Student: The target is an ABM domain-containing protein from Acidocella, possibly just one domain of it: MLSTLIILRAKPGRENAIREALLDLAELTGLQEPGTLQLSLVQDPHDAGLFALTARCRDEAALSAYHNSDPMNRFLFFARDLLDGPMIRVAGPELFALG

The starting minibinder is: SEEERLRMLKRRLIRILLKAKQAARKGKKLKLTKEEKKALKDIKKAVKGDKDFAKELVSIVAKAIKAADEDGGIDAVKSLKDIYAAIFQ

Predicted starting complex, target first:
């Protein structure tokens, strides 16, 4: 099992556009990525521009498919000028998971 | 605008497909709201009038069916195929 985390910040005034694009990404991933077993999207309740997307993948092939998926590529292209700073990406074998 | 309307219809379809998949995983019957049923009718009309939109939605539903099949979700596959038929038949 591998997990991945993306943390990103929308530019001021772009929070709603980024939220909708992340929802589209999350929903399409949940439909179309068979090796992506769990998916969560968070908008920080105290910082409307701050988002986190997590995924749990069966194996390295599933993680690669998720990262290189058409929905992911479309999101990255759409968001390229809407983010306030670089995204933080963490991905790898789970050191601990409860559930 | 028409582009925005088609984008909203696509989003509604994706959410209906997710609802169907989730219901099937829980062993529950899919129950659509009045609004969701209307959305399917609107989607059916939109795909008849827009070849590119129809092609995009076929790809979305086909990939969802393939993913459900790879997960061994027999009931999910059946439910997703029923939605496909409702839109494209």
């Amino acid at each position: 099992m591998l997990s991945t985390l993306i943390i990103l910040r929308a530019k001021p005034g772009r929070e709603n556009a980024i939220r909708e694009a992340l929802l589209d990404l999350a929903e399409l991933t949940g439909l179309q990525e068979p090796g992506t077993l769990q998916l969560s999207l968070v908008q920080d309740p105290h910082d409307a521009g701050l988002f986190a997307l997590t995924a749990r993948c069966r194996d390295e092939a599933a993680l690669s498919a998720y990262h290189n998926s058409d929905p992911m590529n479309r999101f990255l292209f759409f968001a390229r000028d809407l983010l306030d700073g670089p995204m933080i990406r963490v991905a790898g074998p789970e050191l601990f998971a409860l559930g | 605008s028409e582009e925005e309307r088609l984008r909203m219809l696509k989003r509604r379809l994706i959410r209906i497909l997710l609802k169907a998949k989730q219901a099937a995983r829980k062993g529950k019957k899919l129950k659509l709201t009045k609004e969701e049923k209307k959305a399917l009718k609107d989607i059916k009309k939109a795909v008849k009038g827009d070849k590119d939109f129809a092609k995009e939605l076929v790809s979305i539903v086909a990939k969802a069916i393939k993913a459900a099949d790879e997960d061994g979700g027999i009931d999910a596959v059946k439910s997703l195929k029923d939605i496909y038929a409702a839109i494209f038949q």

Where do they meet?

Tutor: Mainly along the target's helical stretch from Glu20 to Gln32 and the loop at Pro34. The binder's first helix meets acidic side chains and the hydrophobic Leu28 and Leu31, while its third lies over Gln32 and Pro34. All structures and binding outcomes here are computed, with no experiment behind them.

Student: Taking the start as the baseline, what is expected of the binder substitutions L17I, K21R, I60V and K63N?

Tutor: Binding is likely much impaired. In the baseline, binder Leu17 touches target Leu31, Lys21 hydrogen-bonds to the target's Gly30 backbone, and Ile60 and Lys63 meet target Gln32. The variant has no reliable placement, so no single substitution can be blamed.

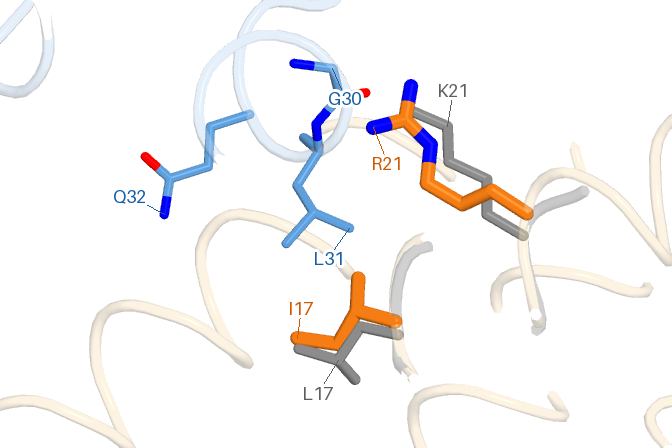
K21R and L17I overlaid on the earlier pose near target Gly30, Leu31 and Gln32, with old side chains gray, new ones orange and the target blue. In every panel, a dashed line is a polar contact in that particular model; the description keeps to bonds found in a majority of the models.

Student: Are R15Y, L18Q, I60S and K63H beneficial, detrimental or neutral?

Tutor: Strongly detrimental, by prediction. Binder Arg15 forms a salt bridge with target Glu27, and binder Leu18 rests against Glu27, Gly30 and Leu31. Losing that charge and making hydrophobic positions polar could both hurt, but the variant's pose is too uncertain to tell.

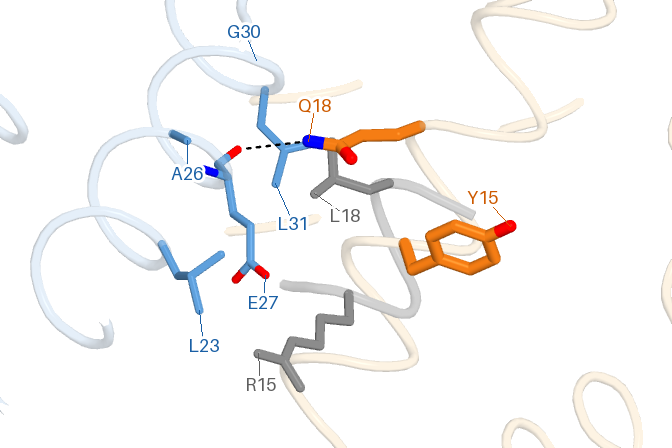
L18Q and R15Y near target Glu27, Gly30 and Leu31.

Student: Would I14V, I43T, A54R and A64G be worth keeping?

Tutor: Yes, predicted binding improves, and this becomes the baseline. Binder Val14 keeps isoleucine's contacts with target Glu27 and Leu28. Binder Gly64 only grazes target Leu31 and Gln32, where alanine pressed on Leu31. Positions 43 and 54 have no lasting target contact. Smaller side chains may let the helices seat better, though none is tested alone.

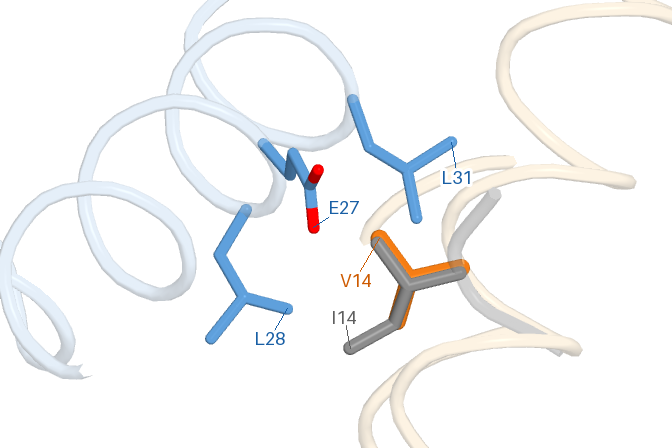
I14V beside target Glu27, Leu28 and Leu31.

Student: Would I regret ordering R11L with L18I?

Tutor: Probably; modelled binding gets far worse. Binder Arg11 forms salt bridges with target Glu20 and Asp24 and a hydrogen bond to the Glu20 backbone, whereas leucine hardly reaches them. Binder Ile18 keeps target Glu27 but loses Gly30 and Leu31, suggesting that shape matters as well as hydrophobicity.

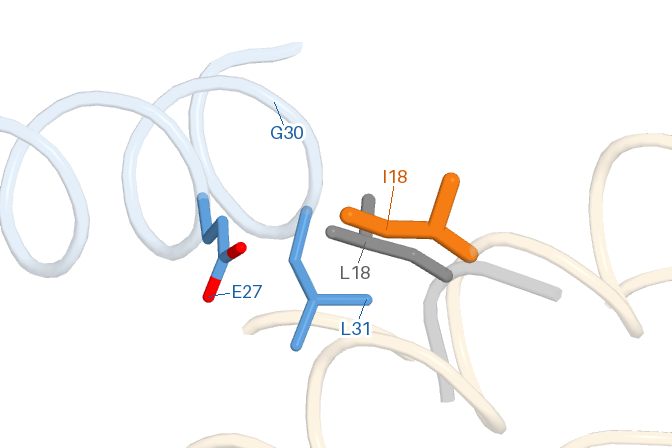
L18I beside target Glu27, Gly30 and Leu31.

Student: What do R11H, V14R, L18Y and A67W do to affinity?

Tutor: They sharply lower predicted affinity, leaving no dependable pose. Histidine lacks the reach and steady charge of binder Arg11. The other three substitutions add bulk where the binder already meets the target, including Ala67's spot against target Gln32 and Pro34, so crowding is plausible.

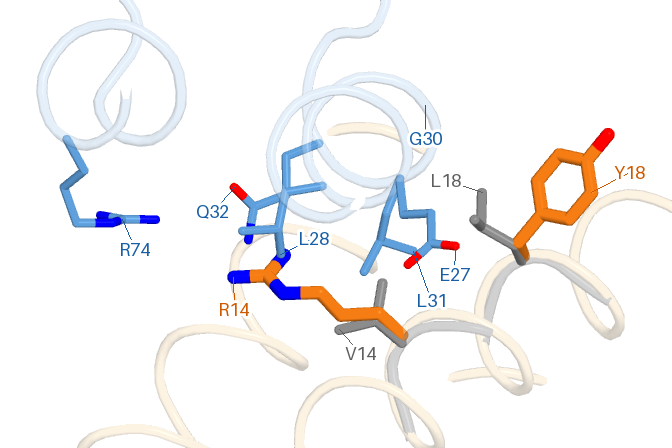
V14R and L18Y overlaid on the earlier pose near target Glu27, Leu28 and Leu31.

Student: How should R11S, K21F, A67S and E70L compare with the baseline?

Tutor: Likely far weaker, with no clear docking position. Serine cannot replace binder Arg11's salt bridges, and a phenylalanine side chain cannot donate binder Lys21's hydrogen bond. The binder's two altered contacts with target Pro34, at 67 and 70, may also contribute.

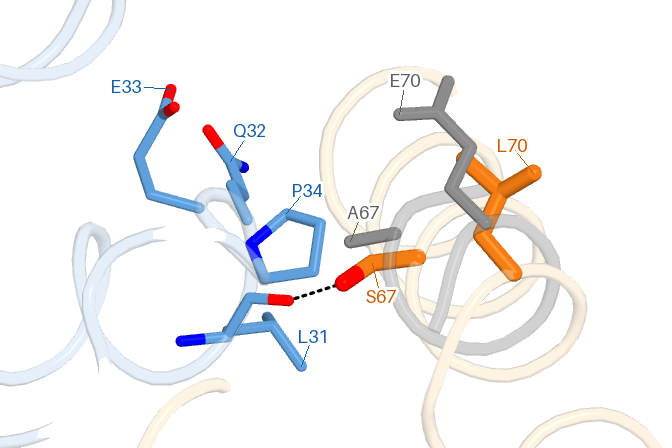
A67S and E70L near target Gln32, Glu33 and Pro34.

Student: Which label fits R11E, L18F, E70R and D71E?

Tutor: Heavily detrimental in the prediction. Binder Glu11 would bring negative charge to the target's acidic Glu20 and Asp24, which should repel it. Binder Asp71's salt bridge with target Arg58 might survive as glutamate, but no trustworthy pose shows this.

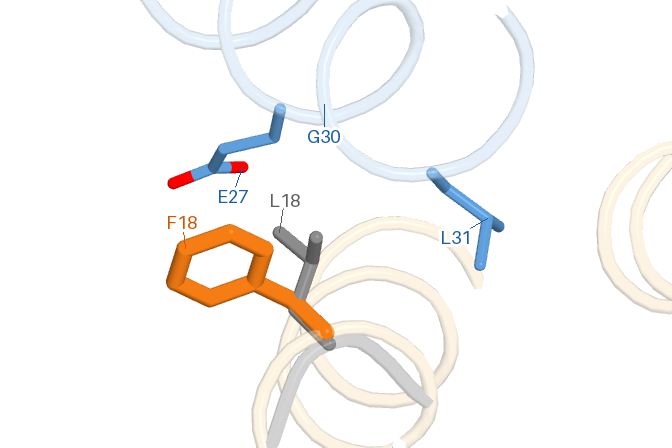
L18F overlaid on the earlier pose near target Glu27, Gly30 and Leu31.

Student: Are L18P, K21L, I60A and A67R worth adopting?

Tutor: No, expected binding declines steeply, and the placement is unresolved. Proline at binder position 18 probably distorts the helix facing target Leu31, while leucine at 21 gives up the side-chain hydrogen bond to target Gly30. Arginine may also be too large for Ala67's place on the binder.

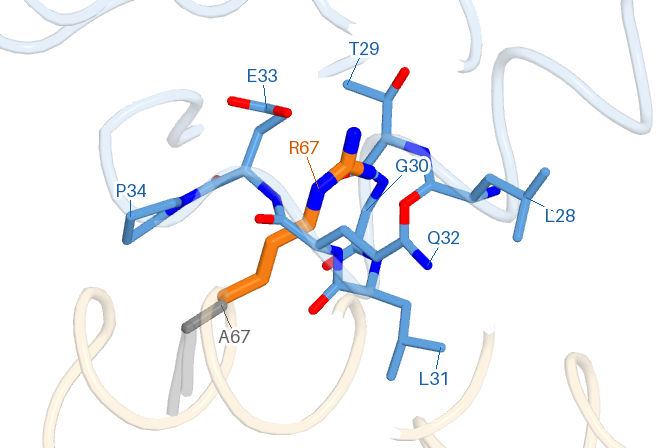
A67R overlaid on the earlier pose near target Leu31, Gln32 and Pro34.

Student: Is L18Y with I60S an order I'd regret?

Tutor: Probably; computed binding is much poorer. Binder Tyr18 retains only target Gly30, losing Glu27 and Leu31. Binder Ser60 just brushes target Leu31 and Gln32, without Ile60's backbone hydrogen bond to Gln32. Binder Lys10 also comes near target Arg74, a like charge. Looser packing from both helices is a reasonable explanation.

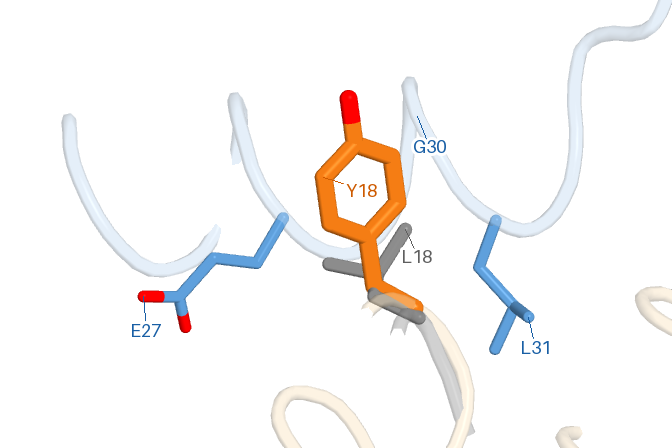
L18Y beside target Glu27, Gly30 and Leu31.

Student: How do V14I and G64A affect affinity?

Tutor: They lower it in the model. Both binder residues now lean on target Leu31, while binder Glu70 loses target Pro34. These substitutions restore the starting residues but keep binder Thr43 and Arg54, which supports a benefit from the smaller pair without separating the two. Extra contact need not mean a better fit.

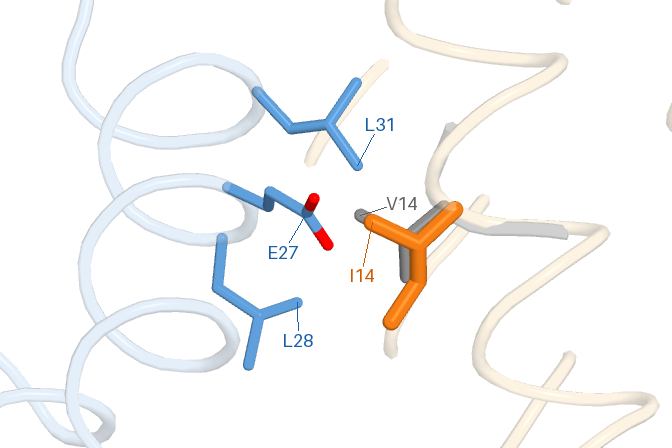
V14I beside target Glu27, Leu28 and Leu31.

Student: What is the outlook for V14A, K21R, I60L and K63R?

Tutor: Likely much impaired, with no credible pose. Alanine may underfill binder Val14's place against target Glu27 and Leu28. The others preserve chemistry but change shape, including at binder Lys63, which pairs with target Asp70 in the baseline. The contacts cannot identify a cause.

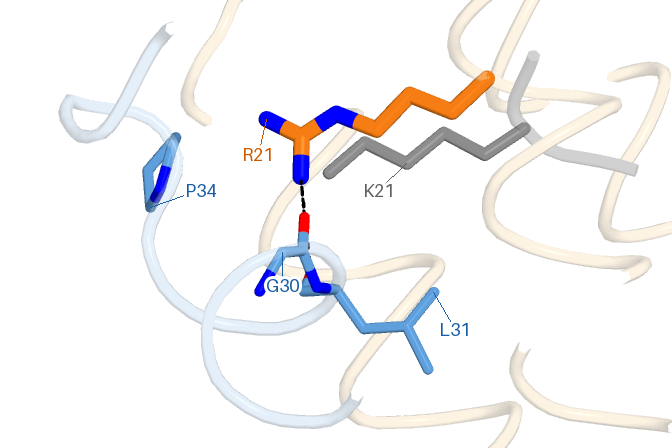
K21R near target Gly30, Leu31 and Pro34.

Student: How would you label V14M with G64L?

Tutor: Predicted to be severely detrimental. Binder Val14 sits against target Glu27 and Leu28, and binder Gly64 lies close to target Leu31. Enlarging both may hold the helices away from the target, though the variant has no settled pose to confirm it.

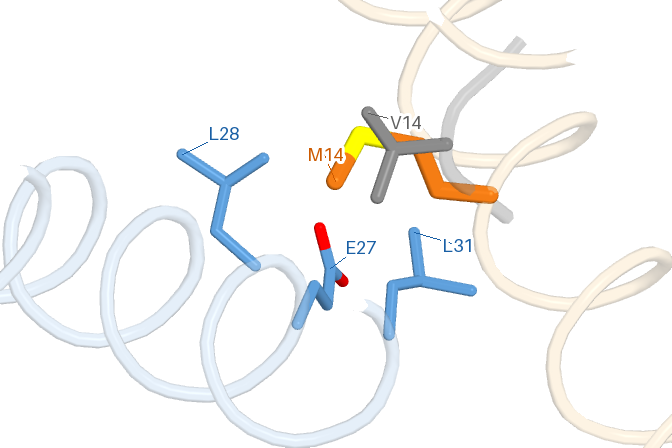
V14M near target Glu27, Leu28 and Leu31.

Student: Would you keep R11K, R15K, I60W and G64L?

Tutor: No, modelled binding falls a long way, and the docking is uncertain. The binder's lysines preserve charge toward target Glu20, Asp24 and Glu27, but lack arginine's broad hydrogen-bonding group. Added bulk near target Gln32 could equally explain the loss, so lysine itself is not ruled out.

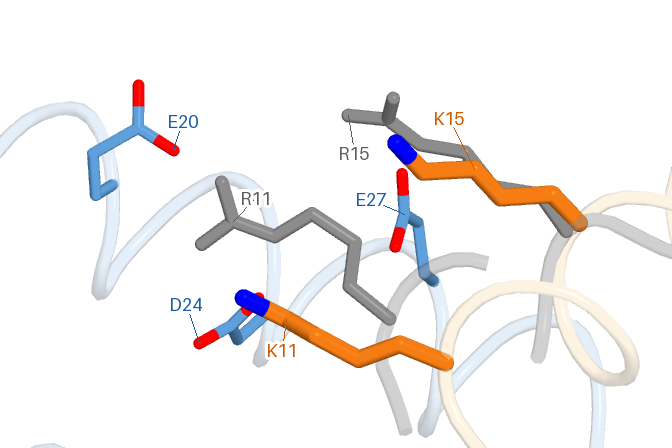
R11K and R15K near target Glu20, Asp24 and Glu27.

Student: Would I regret K21Y, K63M, A67E and D71W?

Tutor: Probably; predicted binding is far worse, without a convincing pose. The binder gives up the lysine that bonds to target Gly30 and the charges that pair with target Asp70 and Arg58. Their individual costs cannot be separated.

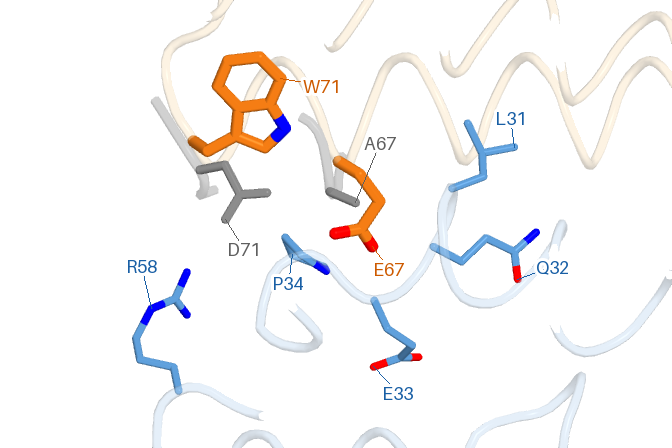
A67E and D71W near target Gln32, Pro34 and Arg58.

Student: What happens to affinity with R25Q and D71A?

Tutor: Predicted affinity rises, and both join the baseline. Binder position 25 has no persistent target contact before or after. Binder Ala71 loses aspartate's contact with target Pro34 and its salt bridge with Arg58. The contacts do not explain the gain, but that bridge appears dispensable.

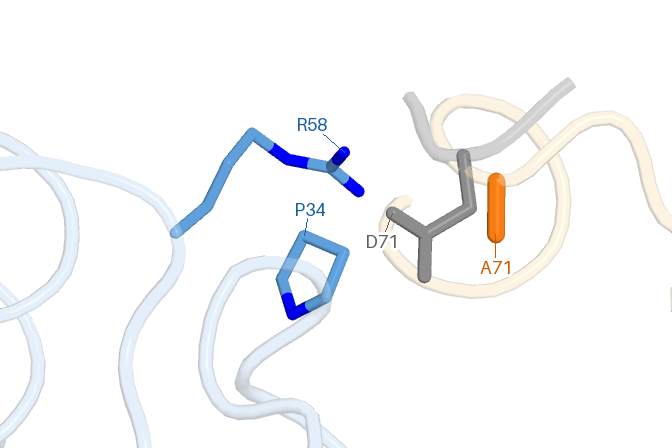
D71A near target Pro34 and Arg58.

Student: What is expected from E56A and K63D?

Tutor: Binding is likely impaired. Binder Ala56 loses glutamate's salt bridge with target Arg74. Binder Asp63 still touches target Gln32 but cannot pair with Asp70 as lysine does. Binder Arg11 gains a hydrogen bond to the target's Glu20 backbone, apparently too little to compensate.

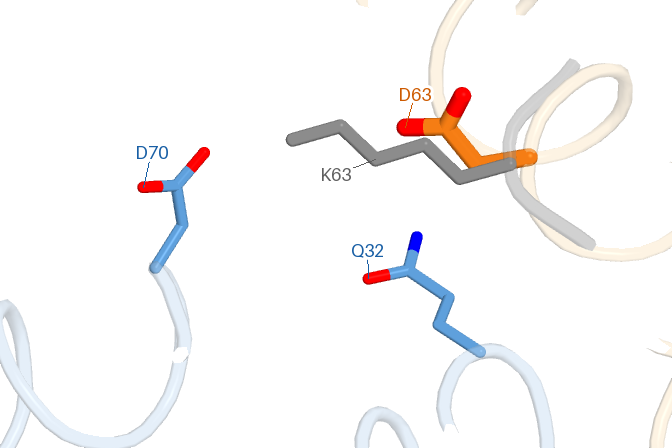
K63D near target Gln32 and Asp70.

Student: Beneficial, detrimental or neutral for R11T, V14T, L18E and E56F?

Tutor: Very detrimental, as computed, with no reliable placement. The binder loses the charges at 11 and 56 that form salt bridges. Its hydrophobic positions 14 and 18 also turn polar, and the new glutamate would sit near target Glu27, probably repelling it.

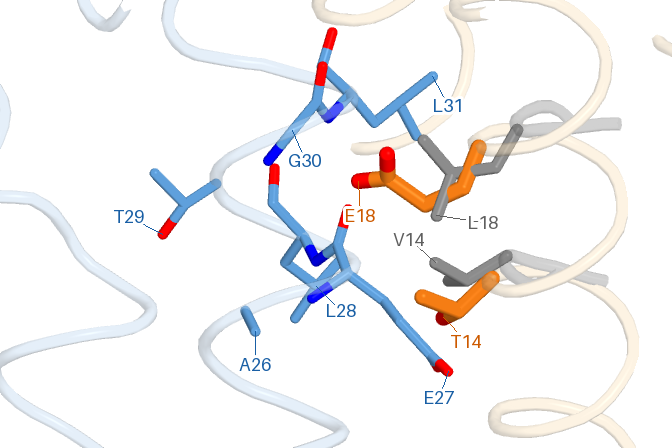
L18E and V14T overlaid on the earlier pose near target Glu27, Leu28 and Leu31.

Student: Are R12K, Q22K, G73N and I74A worth keeping?

Tutor: Yes, expected binding improves, making this the baseline. None of these binder positions contacts the target consistently, before or after. An effect on the binder's own fold is possible, but the contacts offer no explanation.

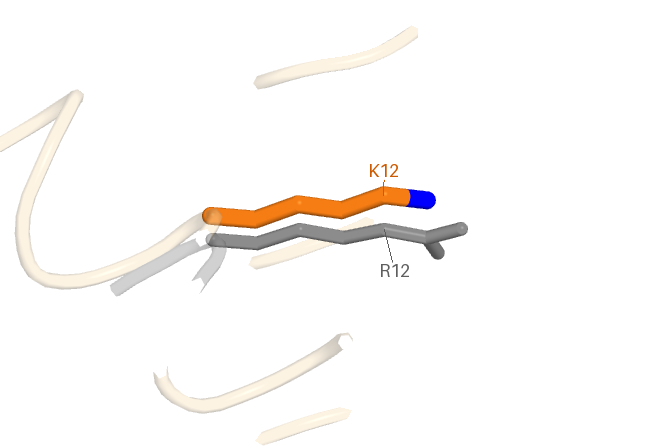
R12K, with no target residue close enough to be drawn.

Student: Which design comes out best overall?

Tutor: That one, with a confidently modelled interface and far better predicted binding than the start. It carries R12K, I14V, Q22K, R25Q, I43T, A54R, A64G, D71A, G73N and I74A: SEEERLRMLKRKLVRILLKAKKAAQKGKKLKLTKEEKKALKDTKKAVKGDKDFRKELVSIVAKGIKAADEAGNADAVKSLKDIYAAIFQ

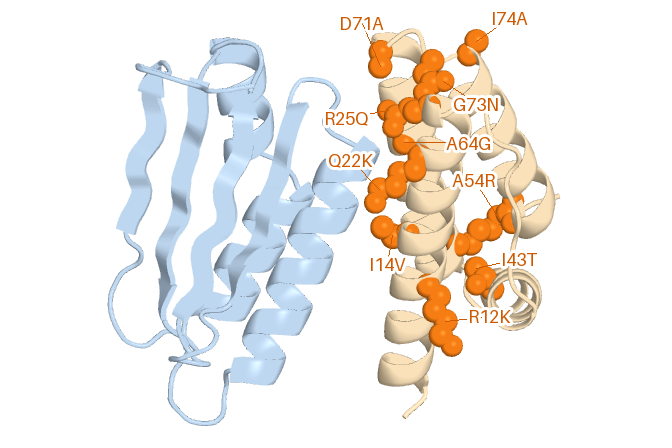
The final complex, target pale blue and binder pale orange, with side chains that differ from the start as orange spheres.

Student: So what does this target want from a binder?

Tutor: The predictions favor a compact hydrophobic center bordered by complementary charges. On the binder, that means Val14 and Ile60 against target Leu28, Leu17 and Leu18 against target Leu31, and small residues at 64 and 67, near target Gln32.

Around these, they favor binder Arg11 facing target Glu20 and Asp24, Arg15 facing Glu27, and Lys21 donating a hydrogen bond to the Gly30 backbone. On the third helix, binder Glu56 pairs with target Arg74, and binder Lys63 with target Asp70. The bridge to target Arg58 seems unnecessary.

They disfavor extra bulk at binder positions 14 and 64, replacing Leu18, and removing or reversing the charges in the retained salt bridges. Since every variant changes several residues, these preferences are inferred from combinations.